The target is a bacterial cupin domain-containing protein: MKPEIRTEMRGGKGNVELLHILGEDGLNQRGRLFAEITLEPGCSIGYHEHHGESEIFYILQGQGMVSDNGTPVSVKAGDCAICQDGQGHSIENTGNEMLRFMALIIFAGN

The starting binder is a nanobody: QVQLVESGGGLVQAEGSLRLSCLVSGDISSYTFMGWYRQAPGKQREFVARIFHDGYPEYADSVRGRFTISKDNSKKTLYLQMGSLQPEDTAVYYCRLQSRRGYWGQGTQVTVSS

The site mixes charged target residues (E4, R6, R10, E24, D25, R32, E53) with polar Q29 and the rings of H51 and F107. Numbering runs sequentially along each chain, without an antibody scheme. All structures and outcomes here come from computation, not experiment. Each mutant is built on the best design so far, the current lead, and compared with it.

Should we worry about Q to V at position 98, in the binder's CDR3?

Result: Yes, binding is predicted to worsen greatly. Glutamine lies against target F107, while the valine mutant has no reliable pose. A short, branched side chain may lack the reach.

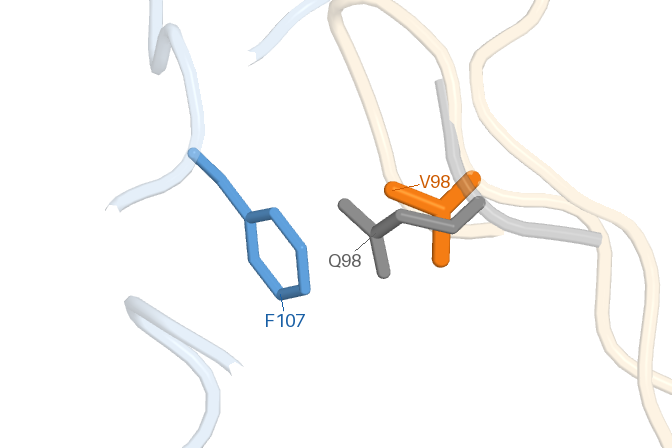
Q to V at position 98 near target F107, with the old side chain gray, the new one orange and target residues blue. Each close-up shows one of several predicted models, with close polar atoms joined by dashes; the discussion ignores those that don't recur across predictions.

Is R to W at position 50, in CDR2, a gain, a loss or a wash?

Result: A predicted loss. Arginine sits near target R32, so removing its like charge might seem helpful. Yet with tryptophan the complex becomes uncertain, perhaps because a rigid ring fits poorly there.

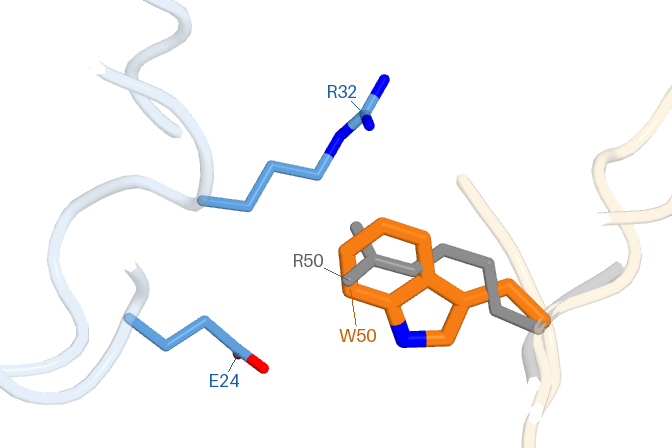
R to W at position 50, with target E24 and R32.

Which way does F to Y at position 33, in CDR1, move binding?

Result: Downward, by prediction. Phenylalanine rests against target R32 and F107. Tyrosine adds only a hydroxyl, but no dependable binding mode emerges, suggesting that this spot prefers a nonpolar ring.

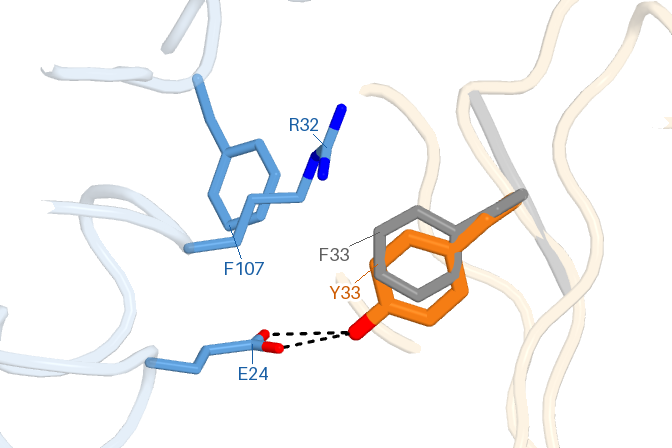
F to Y at position 33, with target E24, R32 and F107.

Consider T to I at position 32, in CDR1. Does it raise, lower or preserve binding?

Result: It lowers predicted binding sharply. Threonine hydrogen-bonds to the backbone of target H51 and nestles against H51 and E53. Isoleucine is larger and has no hydroxyl, which may be why the mutant cannot be placed with confidence.

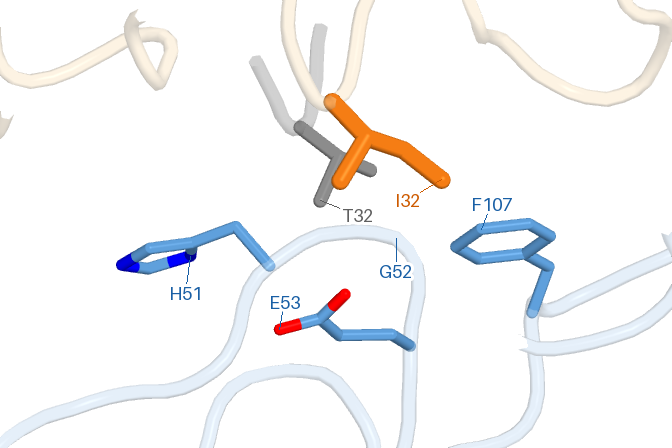
T to I at position 32, with target H51, G52, E53 and F107.

Might R to L at position 100, in CDR3, weaken binding?

Result: Yes, poorer binding is expected. Arginine only grazes target A108, G109 and N110, yet leucine leaves the pose in doubt. Such light contacts do not explain the drop.

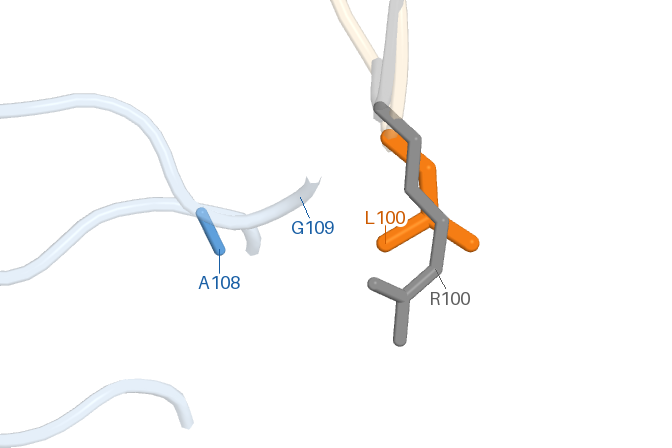
R to L at position 100, with target A108 and G109.

Is D to G at position 54, in CDR2, cause for concern?

Result: Yes, predicted binding falls steeply. Aspartate forms a salt bridge with target R10, and the glycine mutant finds no convincing pose. Losing the charge and loosening the loop could both contribute.

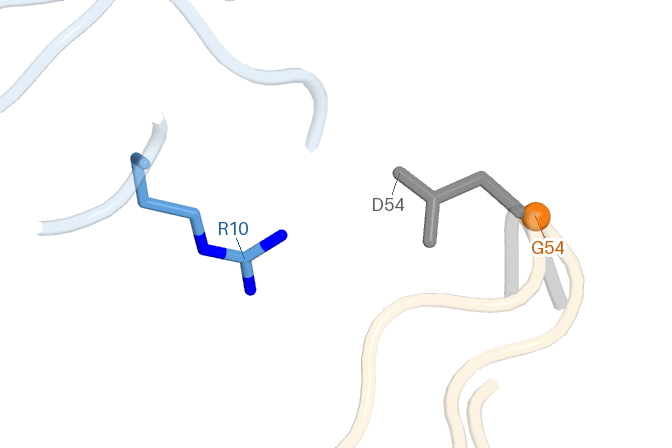
D to G at position 54 near target R10, with the mutant laid onto the earlier design's pose.

Gain, loss or wash for F to H at position 33?

Result: A large predicted loss. Histidine offers target R32 and F107 a smaller, more polar ring than phenylalanine, and the modelled complex is unreliable. Aromatic character alone seems insufficient.

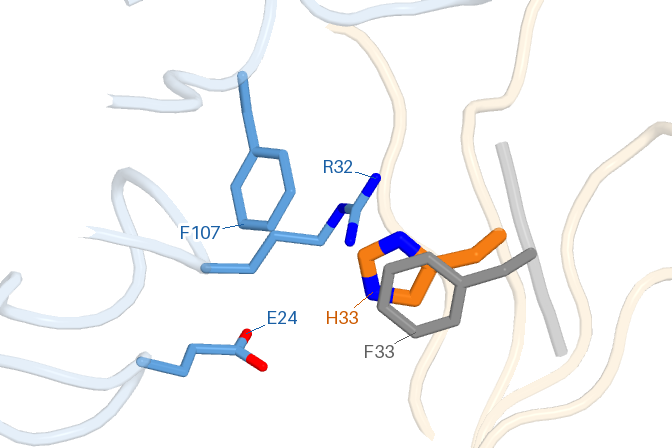
F to H at position 33, with target E24, R32 and F107.

In which direction does Q to W at position 98 shift binding?

Result: Far downward, in the model. Tryptophan might seem a natural partner for target F107, but no trustworthy pose results. It may be too broad for the space glutamine occupies.

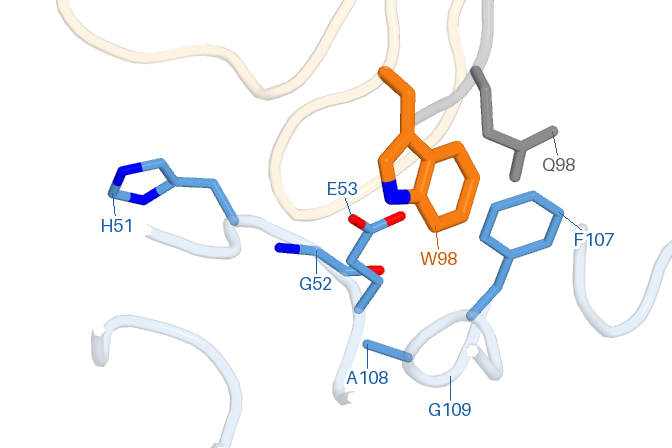
Q to W at position 98, with target H51, G52, E53, F107, A108 and G109.

Does H to Y at position 53, in CDR2, raise, lower or preserve binding?

Result: It roughly preserves predicted binding. Histidine leans on target H51, whereas tyrosine makes no lasting contact, so that pairing appears dispensable. The current lead keeps its histidine.

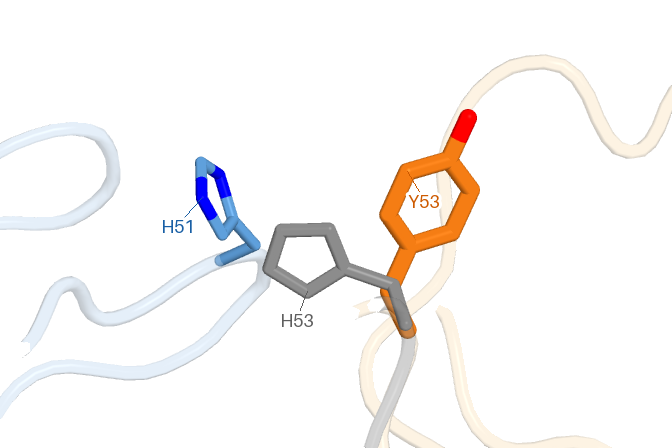
H to Y at position 53, with target H51.

Would you expect Q to R at position 98 to bind more poorly?

Result: No, it is predicted to bind better. Arginine's long, flexible chain keeps the packing against target F107. Elsewhere, binder R45 gains a salt bridge with target D25 and binder D61 settles against target E4, so the benefit may be partly indirect. This mutant becomes the current lead.

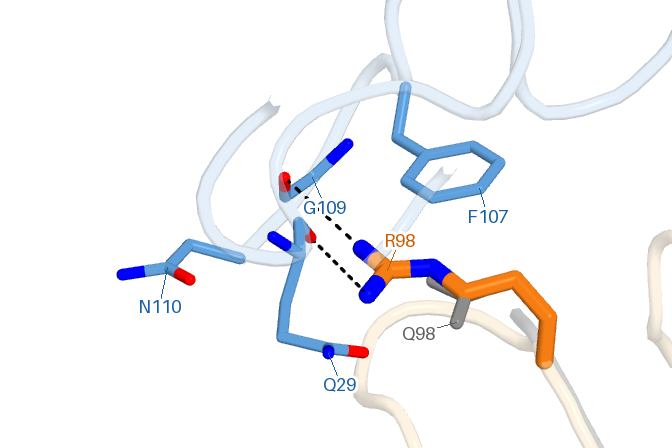
Q to R at position 98, with target Q29, F107, G109 and N110.

With binder R98 in place, should F to Y at position 33 worry us?

Result: Yes, binding is again predicted to worsen. Tyrosine keeps target F107 but trades packing on target R32 for a hydrogen bond to E24. Binder H53 and D54 pick up contacts with target H51 and R10, but binder Y37 loses its hydrogen bond to E24, E58 its salt bridge to R32, and D61 its packing on E4. The new hydroxyl may compete with binder Y37 for the same partner.

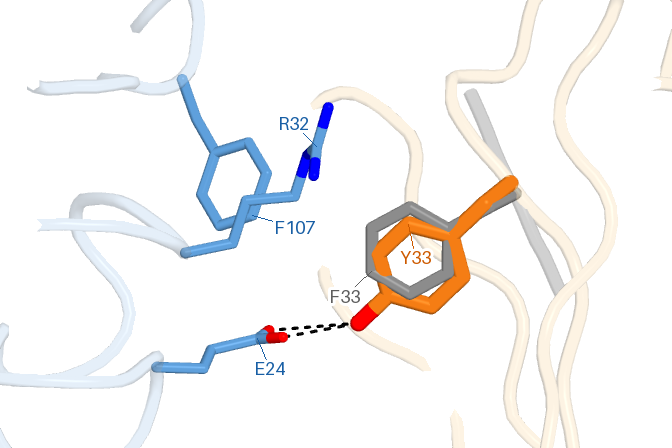
F to Y at position 33, with target E24, R32 and F107.

A quick check on R to H at position 50: gain, loss or wash?

Result: A heavy predicted loss. Histidine, like tryptophan, removes the like charge beside target R32 and leaves the pose unresolved. Arginine's length or flexibility may outweigh the repulsion.

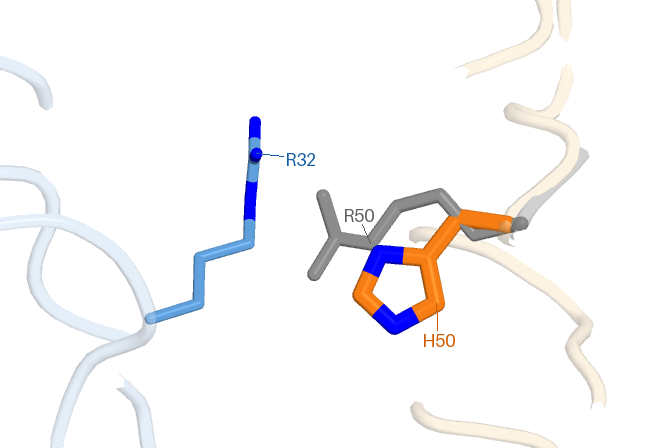
R to H at position 50, with target R32.

Where does R to M at position 98 take binding?

Result: Downward, as computed. Methionine still packs against target F107, and binder T32 gains packing on target H51. However, the salt bridge from binder R45 to target D25 disappears, as does the hydrogen bond from binder Y56 to target R6. A long nonpolar chain apparently does only part of arginine's job.

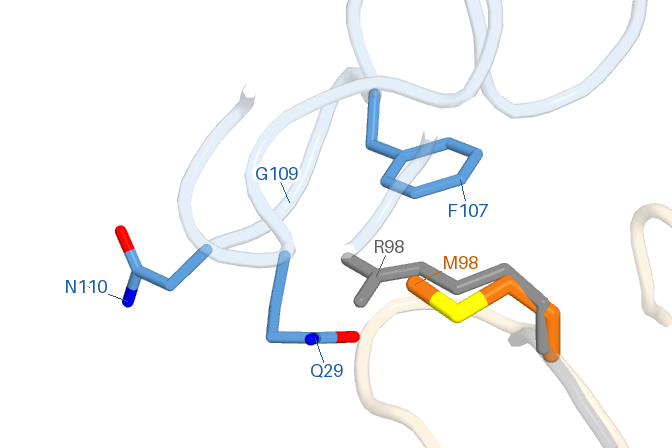
R to M at position 98, with target Q29, F107, G109 and N110.

Now take R to T at position 98. Is binding raised, lowered or preserved?

Result: Greatly lowered, by prediction, with no credible pose. Threonine is short and branched like valine, so it may likewise struggle to lie along target F107.

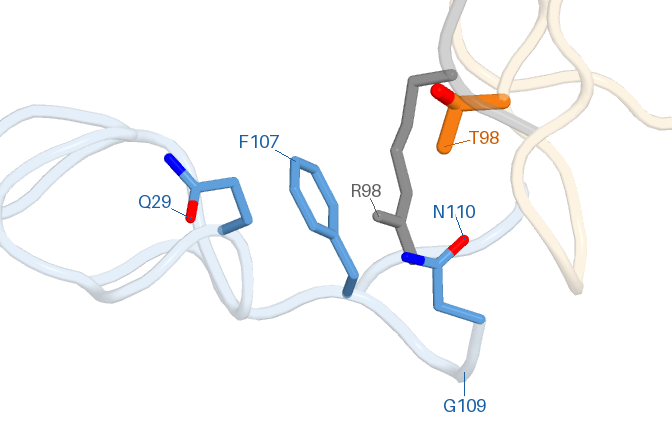
R to T at position 98, with target Q29, F107, G109 and N110.

Could F to L at position 52, in CDR2, make a poorer binder?

Result: No, it is predicted to bind much better. Phenylalanine presses on target R32, while leucine merely brushes R10 and R32. Binder R50 now packs against target R32 and binder D54 forms a salt bridge with target R10, although binder Y56 loses its hydrogen bond to target R6. The smaller side chain plausibly gives its neighbours room. The swap joins R98 in the current lead.

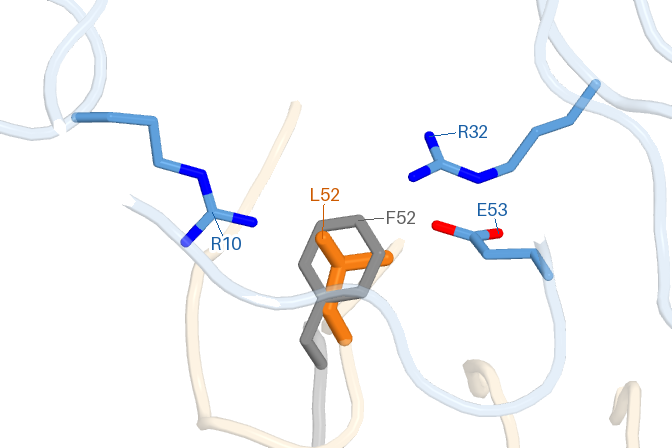
F to L at position 52, with target R10, R32 and E53.

Need we worry about Y to A at position 31, in CDR1?

Result: No, predicted binding improves. Tyrosine only skims target H51, and alanine has no persistent target contact, so the contacts leave the gain unexplained. The current lead now carries A31, L52 and R98.

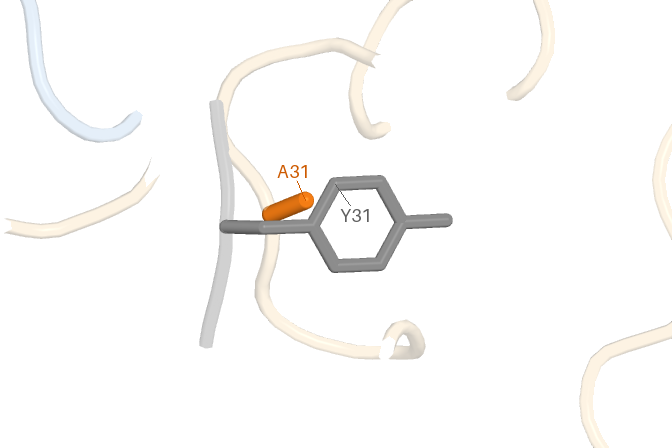
Y to A at position 31, with no target residue close enough to be drawn.

Is R to E at position 98 a gain, a loss or a wash?

Result: A predicted loss. Glutamate still packs on target F107, and binder R50 gains a salt bridge with target E24. But binder D61 loses its packing on target E4, and binder W104 its hydrogen bond to target Q29. An unbranched chain seems to hold the local contact, while the reversed charge may unsettle others.

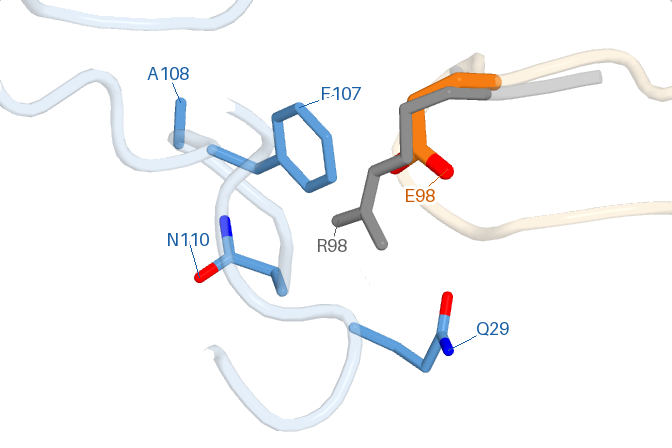
R to E at position 98, with target Q29, F107, A108 and N110.

Which way does binding go with T to D at position 32?

Result: Downward, in the prediction. Aspartate hydrogen-bonds to target H51 and packs against it, but gives up threonine's backbone bond and its packing on target G52 and E53. A negative charge near that glutamate may also be unwelcome.

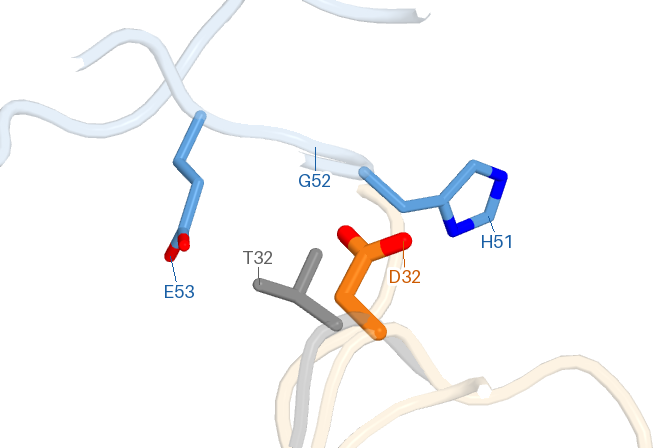
T to D at position 32, with target H51, G52 and E53.

Consider T to Y at position 32. Does it raise, lower or preserve binding?

Result: It lowers modelled binding substantially. Tyrosine lies against target H51 and G52 but loses the backbone hydrogen bond and the packing on target E53. Binder W104 also loses its bond to target Q29. A hydroxyl on a long ring probably cannot sit where threonine's does.

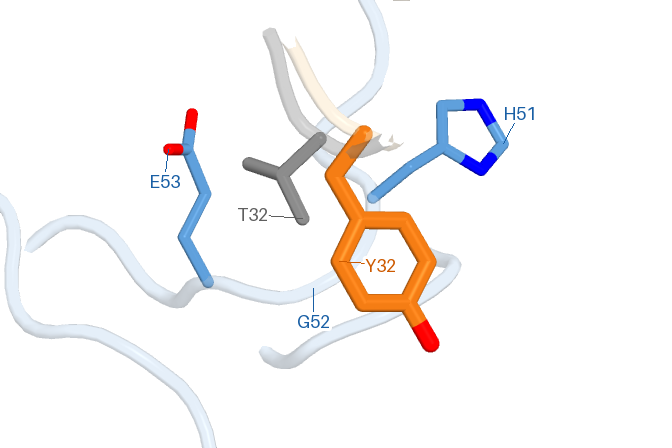
T to Y at position 32, with target H51, G52 and E53.

The best design overall carries Y to A at position 31, F to L at position 52 and Q to R at position 98. It is predicted to bind far better than the start, with a confidently modelled interface: QVQLVESGGGLVQAEGSLRLSCLVSGDISSATFMGWYRQAPGKQREFVARILHDGYPEYADSVRGRFTISKDNSKKTLYLQMGSLQPEDTAVYYCRLRSRRGYWGQGTQVTVSS

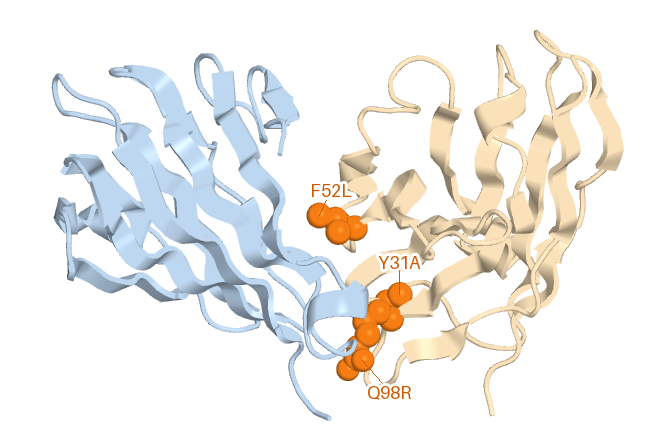
The whole final complex, with the target pale blue, the binder pale orange and side chains that differ from the start as orange spheres.

So what does this target want from a binder? The predictions favor small, polar threonine at position 32 for the backbone of target H51, and nonpolar phenylalanine at 33 against target R32 and F107. At 98 they favor a long, unbranched side chain along target F107, with arginine the best of those tried. They also favor aspartate at 54 for target R10, arginine at 50 and 100, and less bulk at 31 and 52.

Around these, the final model has salt bridges from binder R45 to target D25, E58 to R32, R64 to E4 and R96 to E24. Hydrogen bonds run from binder Y37 to target E24, W104 to Q29 and, once again, Y56 to R6. These supporting positions are untested by swaps.

The predictions disfavor larger or acidic residues at 32, polar rings at 33, rings at 50, and short branched or very bulky side chains at 98. They also caution against removing a like charge, or a residue that hardly meets the target, on appearance alone.